# Nanobody substitutions against an ArnR1-like domain

The binder, a nanobody, covers a largely helical surface where hydrophobic side chains lie among charged ones. That surface belongs to an ArnR1-like winged helix-turn-helix domain-containing protein from a Candidatus Bathyarchaeota archaeon. Every structure and binding verdict here comes from computation, with no experiment behind it.

Target sequence: MLKRYIKEIYPRAYMNKVKDNPLKIKMKLENICVAHSFFILSALKLNSNPLSIPEIAREISRLTMGKITLQDQQARGPTQTLAKRGLLREIPTYYGSRKITKYVITPLGLRYLDALERFLEALKD

Starting nanobody: QVQLAESGGGLVQPGGSLRLSCSASGGISDLNAMGWYRQAPGKQRELVASILGRWFNVTNYADSVKGRFTISRDNVEKRVYLEMNNLKPEDTAVYYCNAIWNGRDYWGQGTQVTVSS

The two are predicted to dock like this:
Amino acid sequence: MLKRYIKEIYPRAYMNKVKDNPLKIKMKLENICVAHSFFILSALKLNSNPLSIPEIAREISRLTMGKITLQDQQARGPTQTLAKRGLLREIPTYYGSRKITKYVITPLGLRYLDALERFLEALKD
Amino acid sequence: QVQLAESGGGLVQPGGSLRLSCSASGGISDLNAMGWYRQAPGKQRELVASILGRWFNVTNYADSVKGRFTISRDNVEKRVYLEMNNLKPEDTAVYYCNAIWNGRDYWGQGTQVTVSS
Repeated sequence: MLKRYIKEIYPRAYMNKVKDNPLKIKMKLENICVAHSFFILSALKLNSNPLSIPEIAREISRLTMGKITLQDQQARGPTQTLAKRGLLREIPTYYGSRKITKYVITPLGLRYLDALERFLEALKD
Repeated sequence: QVQLAESGGGLVQPGGSLRLSCSASGGISDLNAMGWYRQAPGKQRELVASILGRWFNVTNYADSVKGRFTISRDNVEKRVYLEMNNLKPEDTAVYYCNAIWNGRDYWGQGTQVTVSS
């Protein structure tokens, strides 16, 4: 669903050419859908509190009026990958007997989101 | 602190057009989540249009206004707009500008749009 949205806006770039350009910073995107990164990072940028995977998924739906929806399991992999790359920080949080990992965007994540947005805007020829 | 002010409402005949404007002031440094809501008498406030992103904009519209309304943003002037075309009596409402900043919703005072013969 997120891939379809980006495909509608930038079909050529989405399908084949996002990483095949000499722009050096794009190489870190190969394991993350560009659309997932934009929405996950945006959701976390717009919230002052850390969010869990289900809360991130719900926030993406709210910010897009339900046009973009991720199930928890669809959001989990991309969110964990962003954290592994230092764009998010994991915050273990306890509620009763359960541990729930929450995420906050890092300064590197904010710079990455800004660069990603400029890149996506440049593809709107 | 963030302050939002709407303008551009008024009385218009069916089929007419209006352009709403919302200015943002205060300490907000990023207008990357803005929207327009409306509320008709006796009804709940509903989301009409939203724009997400700073440099790359993702826009969304309520089905009832899709194709007739256009949201846009000017980050230099710190304004968001709602271009409303082919207005119908059911579009009559108070329209509110909304911004999300640091996890909080901010609202303007609203501007009345009346579509009547």

Numbering is sequential along each chain, not an antibody scheme. Each design is compared with the template, the best design so far. Substituted residues are the binder's, and the partners they contact are the target's.

## G53M

Gly53 in CDR2 grazes Phe38 and Glu117. What does methionine do here?

Prediction: The design binds worse, and its placement is uncertain. The loop may need glycine's small size or backbone freedom.

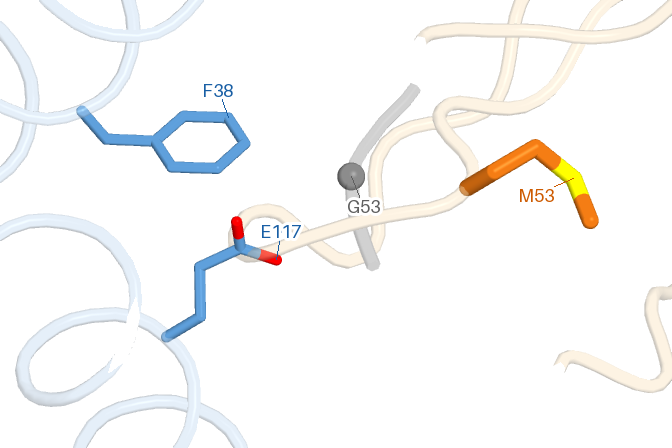
G53M overlaid on the template's pose near Phe38 and Glu117, with the old side chain gray, the new one orange and target residues blue. Each close-up shows one of several predicted models, with close polar atoms joined by dashes; some don't hold up in repeat predictions, and the text doesn't count them.

## I100V

Ile100 in CDR3 rests against Leu63. How does the shorter valine fare?

Prediction: The substitution is tolerated but not kept. Valine only brushes Leu46 and Arg62, suggesting that isoleucine's contact contributes little.

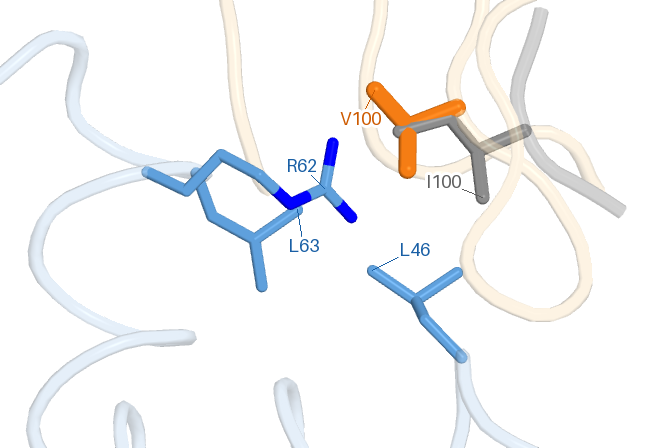
I100V with Leu46, Arg62 and Leu63.

## D30S

Asp30 in CDR1 forms a salt bridge with Lys45. What follows from a neutral serine?

Prediction: Affinity is essentially unchanged, and the template stays. Serine hardly reaches Lys45, so the bridge seems dispensable, perhaps because water competes for both charges.

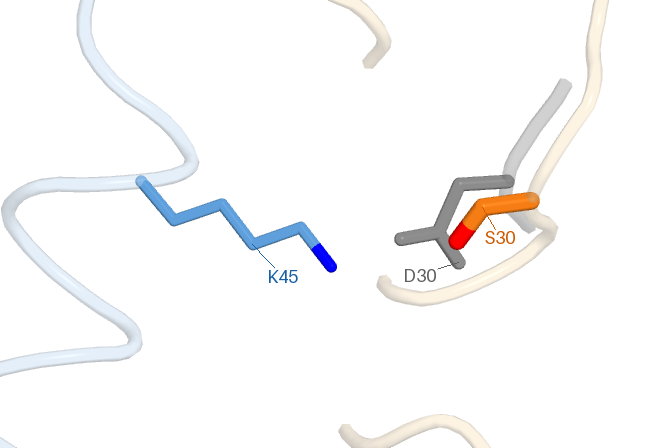
D30S beside Lys45.

## N102Y

Asn102 in CDR3 lightly touches Leu46 and Ser48. How does tyrosine compare?

Prediction: Affinity decreases. No reliable binding arrangement emerges, possibly because a rigid ring fits poorly beside this target loop.

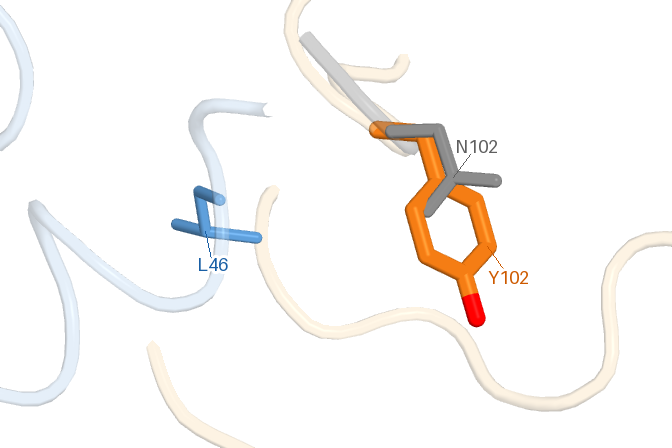
N102Y beside Leu46.

## A33V

Ala33 in CDR1 sits at the edge of contact with Leu46. What happens with valine?

Prediction: The substitution is damaging and leaves the docking uncertain. Branching next to the backbone may be awkward here, though no contacts establish that.

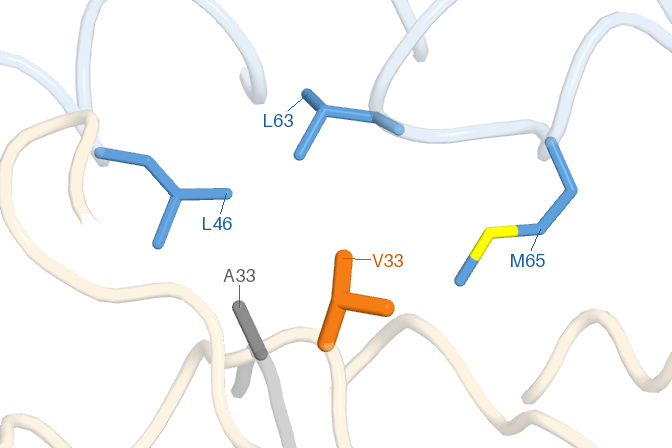
A33V with Leu46, Leu63 and Met65.

## S50G

Ser50 in CDR2 skims Leu63 and Met65. Does removing its side chain matter?

Prediction: Binding is about the same, so the template stands. Glycine remains marginally in touch with Met65, and the hydroxyl appears unnecessary.

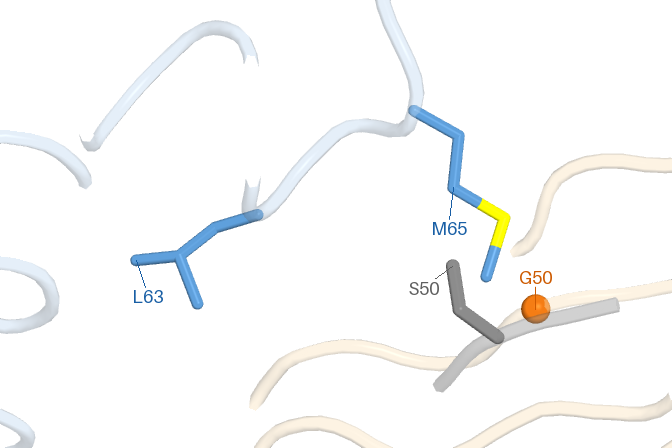
S50G with Leu63 and Met65.

## N32Y

Asn32 in CDR1 lies against Leu46. What does tyrosine change?

Prediction: Affinity is much higher, and this design becomes the template. Tyr32 hydrogen-bonds to Ser42 and contacts Ser42, Lys45, Leu46, Leu113 and Glu117. Its ring probably covers surface that asparagine leaves open, while its hydroxyl suits the polar serine.

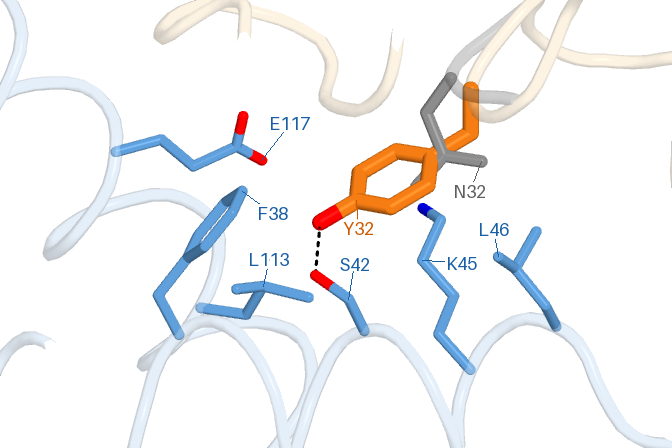
N32Y with Ser42, Lys45, Leu46, Leu113 and Glu117.

## G103E

Gly103 in CDR3 makes a backbone-to-backbone hydrogen bond with Leu46. What is the effect of glutamate?

Prediction: The design binds worse. Glu103 leans on Asn47 and the bond to Leu46 disappears, suggesting that glycine lets the backbones approach each other.

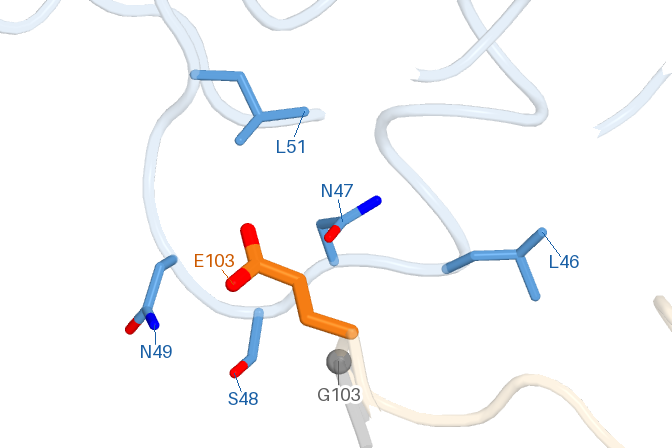
G103E with Leu46, Asn47 and Ser48.

## I100W

In the current template, Ile100 contacts Leu46. How does tryptophan fare?

Prediction: The substitution is advantageous and is carried forward. Trp100 retains Leu46, reaches Glu59 and Arg62, and hydrogen-bonds to Glu59. The binder's Asn102 also gains a backbone bond to Leu46. A broad ring with a hydrogen-bond donor seems well matched to this partly greasy, partly charged patch.

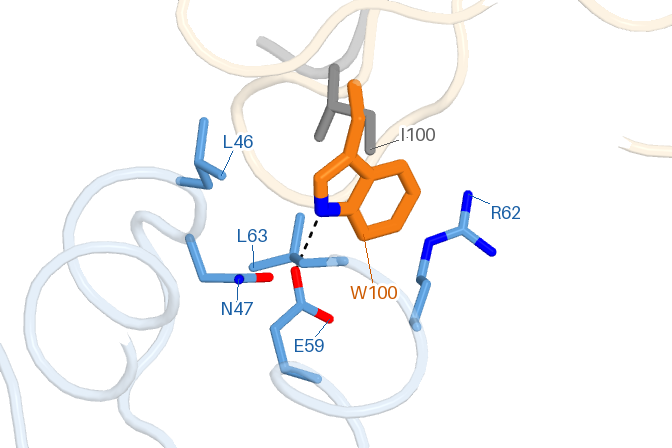
I100W with Leu46, Glu59 and Arg62.

## S50F

Ser50 has only faint contact with Leu63 and Met65. What does phenylalanine bring?

Prediction: Affinity is lower, although Phe50 settles against both residues. The contacts do not explain the loss; the ring may crowd a space that accommodates serine or glycine.

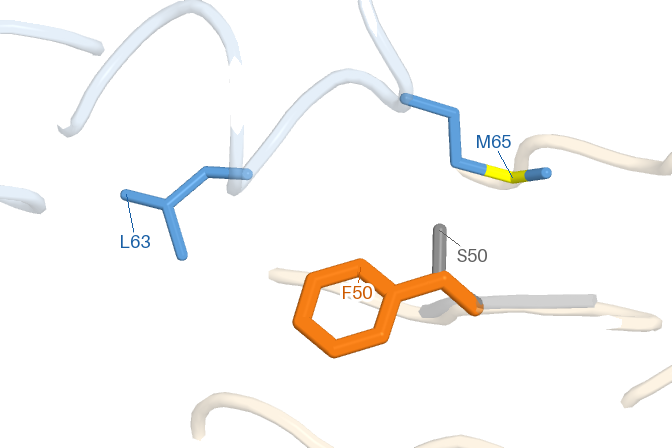
S50F with Leu63 and Met65.

## N102Q

Asn102 now hydrogen-bonds to Ser48 and, through its backbone, to Leu46. What happens with the longer glutamine?

Prediction: The change is tolerated, without replacing the template. Gln102 loses the Ser48 bonds but keeps the backbone link to Leu46, which probably matters more.

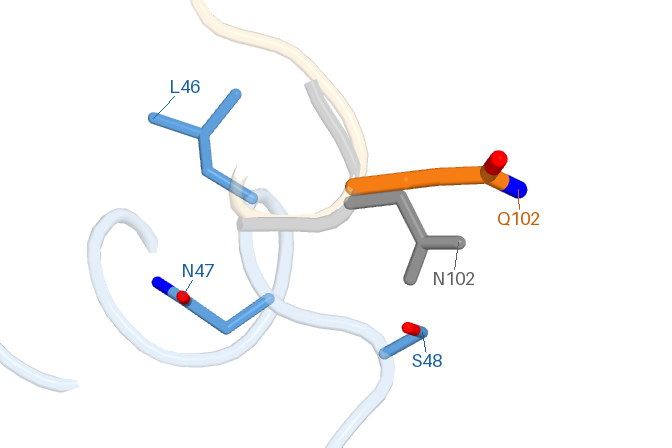
N102Q with Leu46, Asn47 and Ser48.

## D30S+W55I+N102Q

Asp30 pairs with Lys45, and Asn102 bonds to Leu46 and Ser48. Trp55 in CDR2 hydrogen-bonds to Asp114 and lies against Glu117 and Arg118. How do serine, glutamine and isoleucine, respectively, fare together?

Prediction: Affinity increases, and all three enter the template. Ser30 has no lasting contact, and Gln102 keeps only its Leu46 bond. Ile55 preserves a backbone bond to Glu117 and contacts Glu117, Arg118 and Glu121. The binder's Arg54 gains a salt bridge with Asp114, though it also nears the like-charged Arg118.

D30S and N102Q were each neutral earlier, so rearrangement around Ile55 is a plausible cause, but W55I is not tested alone.

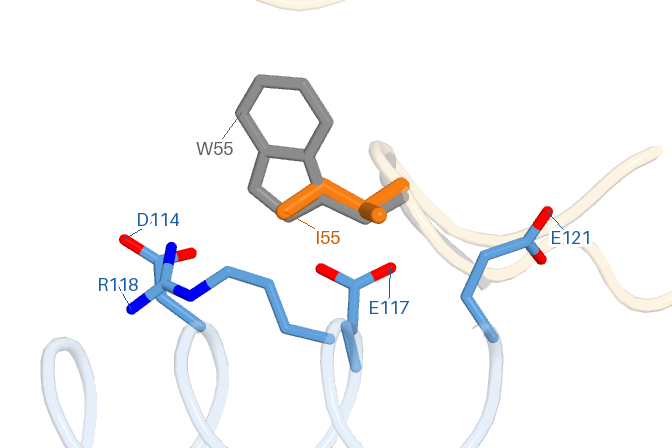
W55I with Asp114, Glu117, Arg118 and Glu121.

## L52F

Leu52 in CDR2 nestles against Phe38, Phe39 and Leu63. How does phenylalanine compare?

Prediction: The design binds much worse, even though Phe52 keeps those partners and adds Ser42 and Thr64. Leucine may already fill this hydrophobic site, leaving a ring to strain the fit.

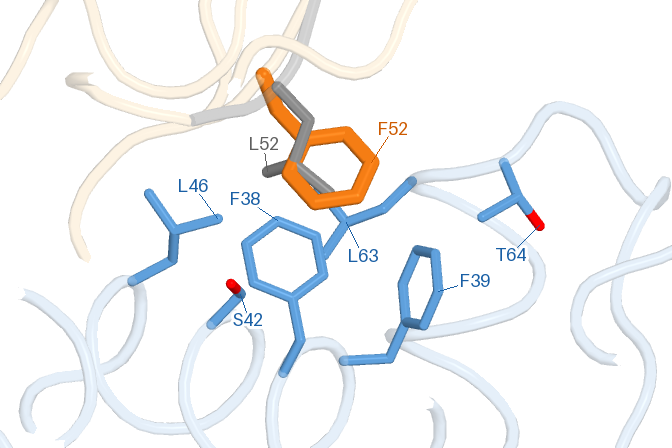
L52F with Phe38, Phe39, Ser42, Leu63 and Thr64.

## Y32I+L52F+R54K

Tyr32 bonds to Ser42, Leu52 meets Phe38, Phe39 and Leu63, and Arg54 pairs with Asp114. What do isoleucine, phenylalanine and lysine do in their places?

Prediction: Affinity is far lower, with no dependable model of the complex. L52F is damaging alone, and losing tyrosine's ring and hydroxyl may add to the cost. The effect of R54K cannot be separated.

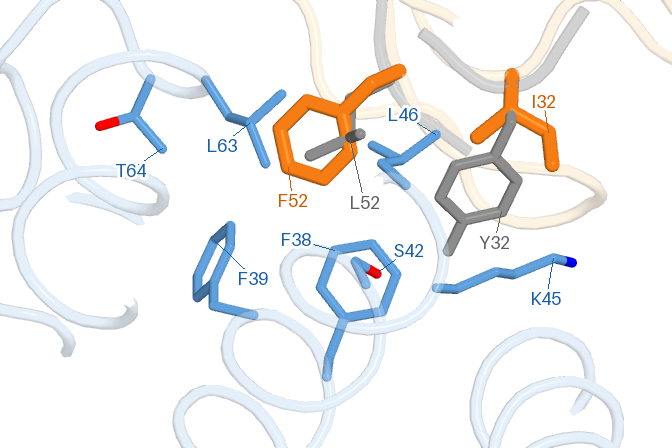
Y32I and L52F with Phe38, Phe39, Ser42, Leu46 and Leu63.

## A33E+S50E+G103S

Ala33 now contacts Leu46, Ser50 grazes Leu63 and Met65, and Gly103 bonds to Leu46's backbone. What follows from two glutamates and a serine?

Prediction: The combination is severely damaging, and its position on the target is unresolved. Charges beside hydrophobic residues could be costly, as could losing glycine, but no single substitution can be blamed.

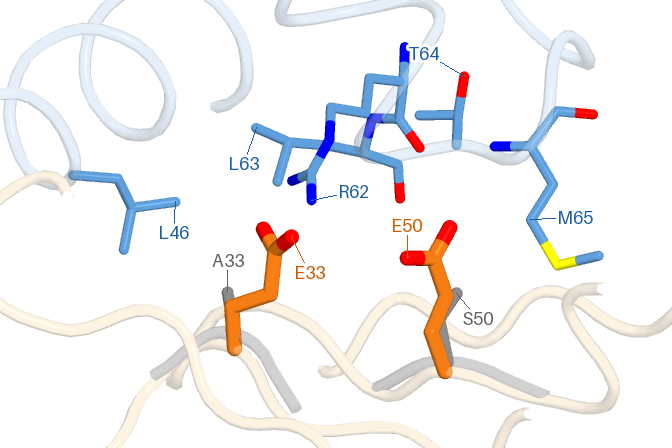
A33E and S50E overlaid on the template's pose near Leu46, Leu63 and Met65.

## R54G+I55V+T59N

In CDR2, Arg54 pairs with Asp114, Ile55 lies along Glu117, Arg118 and Glu121, and Thr59 brushes Tyr5. How do glycine, valine and asparagine fare at these positions?

Prediction: Affinity decreases sharply, and the docking cannot be trusted. Removing the salt bridge and shortening its neighbour may loosen the loop's hold, although the individual effects are unknown.

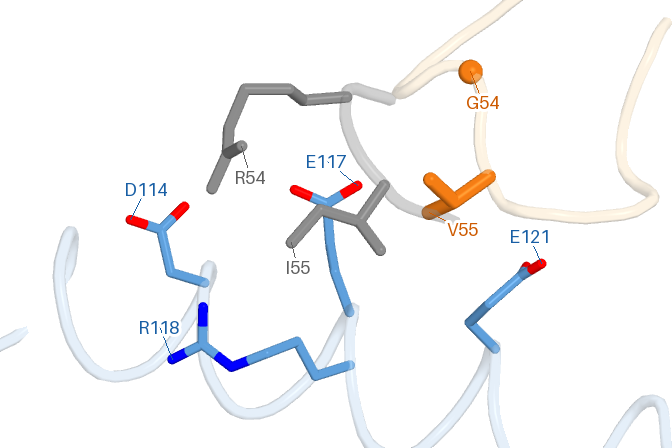
R54G and I55V overlaid on the template's pose near Asp114, Glu117, Arg118 and Glu121.

## A33F

Ala33 rests on Leu46. What does an aromatic ring change?

Prediction: The substitution is tolerated but not adopted. Phe33 adds contact with Leu63, perhaps offset as the binder's Phe56 loses Ile9 and its Trp100 eases away from Glu59. Size alone therefore seems unlikely to explain valine's result on the earlier template.

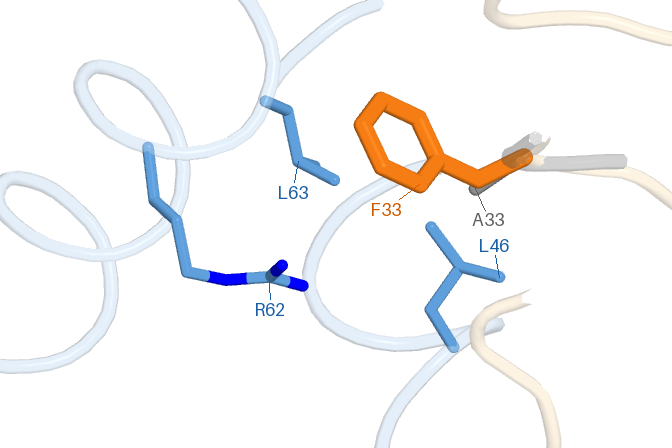
A33F with Leu46, Arg62 and Leu63.

## F56L

Phe56 in CDR2 sits among Ile9, Tyr10, Phe38, Glu117, Leu120, Glu121 and Lys124. What is the effect of leucine?

Prediction: Affinity is lower. Leu56 gains a backbone bond to Lys124 but no longer nestles against it or Ile9. The larger, flat ring probably fills this site better.

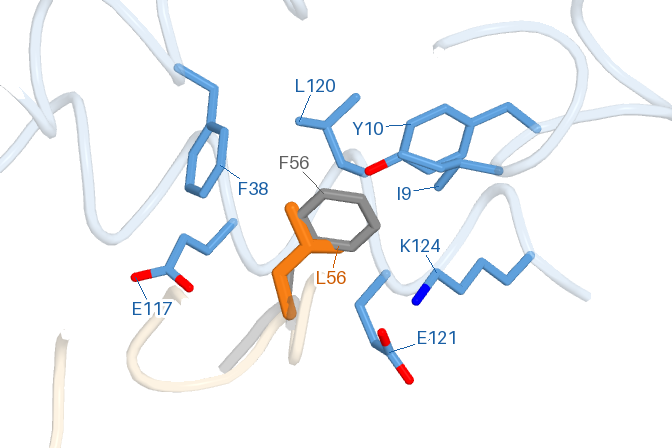
F56L with Ile9, Tyr10, Phe38, Leu120 and Lys124.

## The best design

The best design carries D30S+N32Y+W55I+I100W+N102Q. It is predicted to bind much better than the starting nanobody, and its interface is modelled with confidence.

Final sequence: QVQLAESGGGLVQPGGSLRLSCSASGGISSLYAMGWYRQAPGKQRELVASILGRIFNVTNYADSVKGRFTISRDNVEKRVYLEMNNLKPEDTAVYYCNAWWQGRDYWGQGTQVTVSS

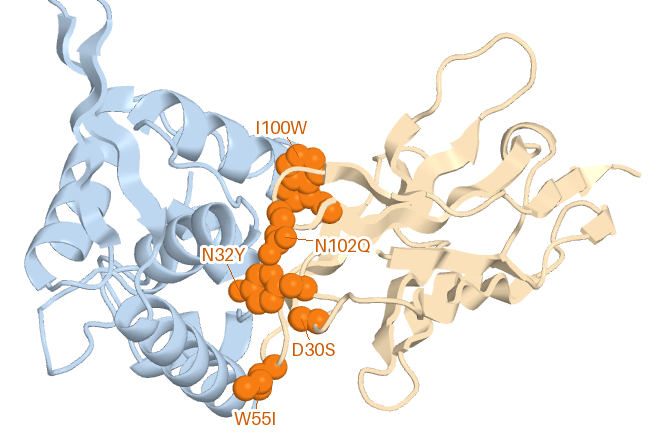
The final complex, with the target pale blue, the binder pale orange and the side chains that differ from the start as orange spheres.

## What this target wants

The predictions favor aromatic side chains that can also hydrogen-bond at two binder positions: Tyr32 against the target's Ser42, Lys45 and Leu46, and Trp100 against its Leu46, Glu59 and Arg62.

In CDR2, they favor leucine at 52, facing the target's Phe38, Phe39 and Leu63, and phenylalanine at 56, between its Ile9, Phe38 and Leu120. The binder's Arg54 and Ile55 engage the target helix from Asp114 to Glu121, though their separate contributions are unknown. In CDR3, a polar amide at 102 and glycine at 103 suit backbone bonding to the target's Leu46. The charge at binder position 30 appears optional.

The predictions argue against bulk at binder positions 50, 52 and 53, valine at 33, leucine at 56, tyrosine at 102 and glutamate at 103. Added contacts alone do not guarantee higher predicted affinity, and fit seems to matter more.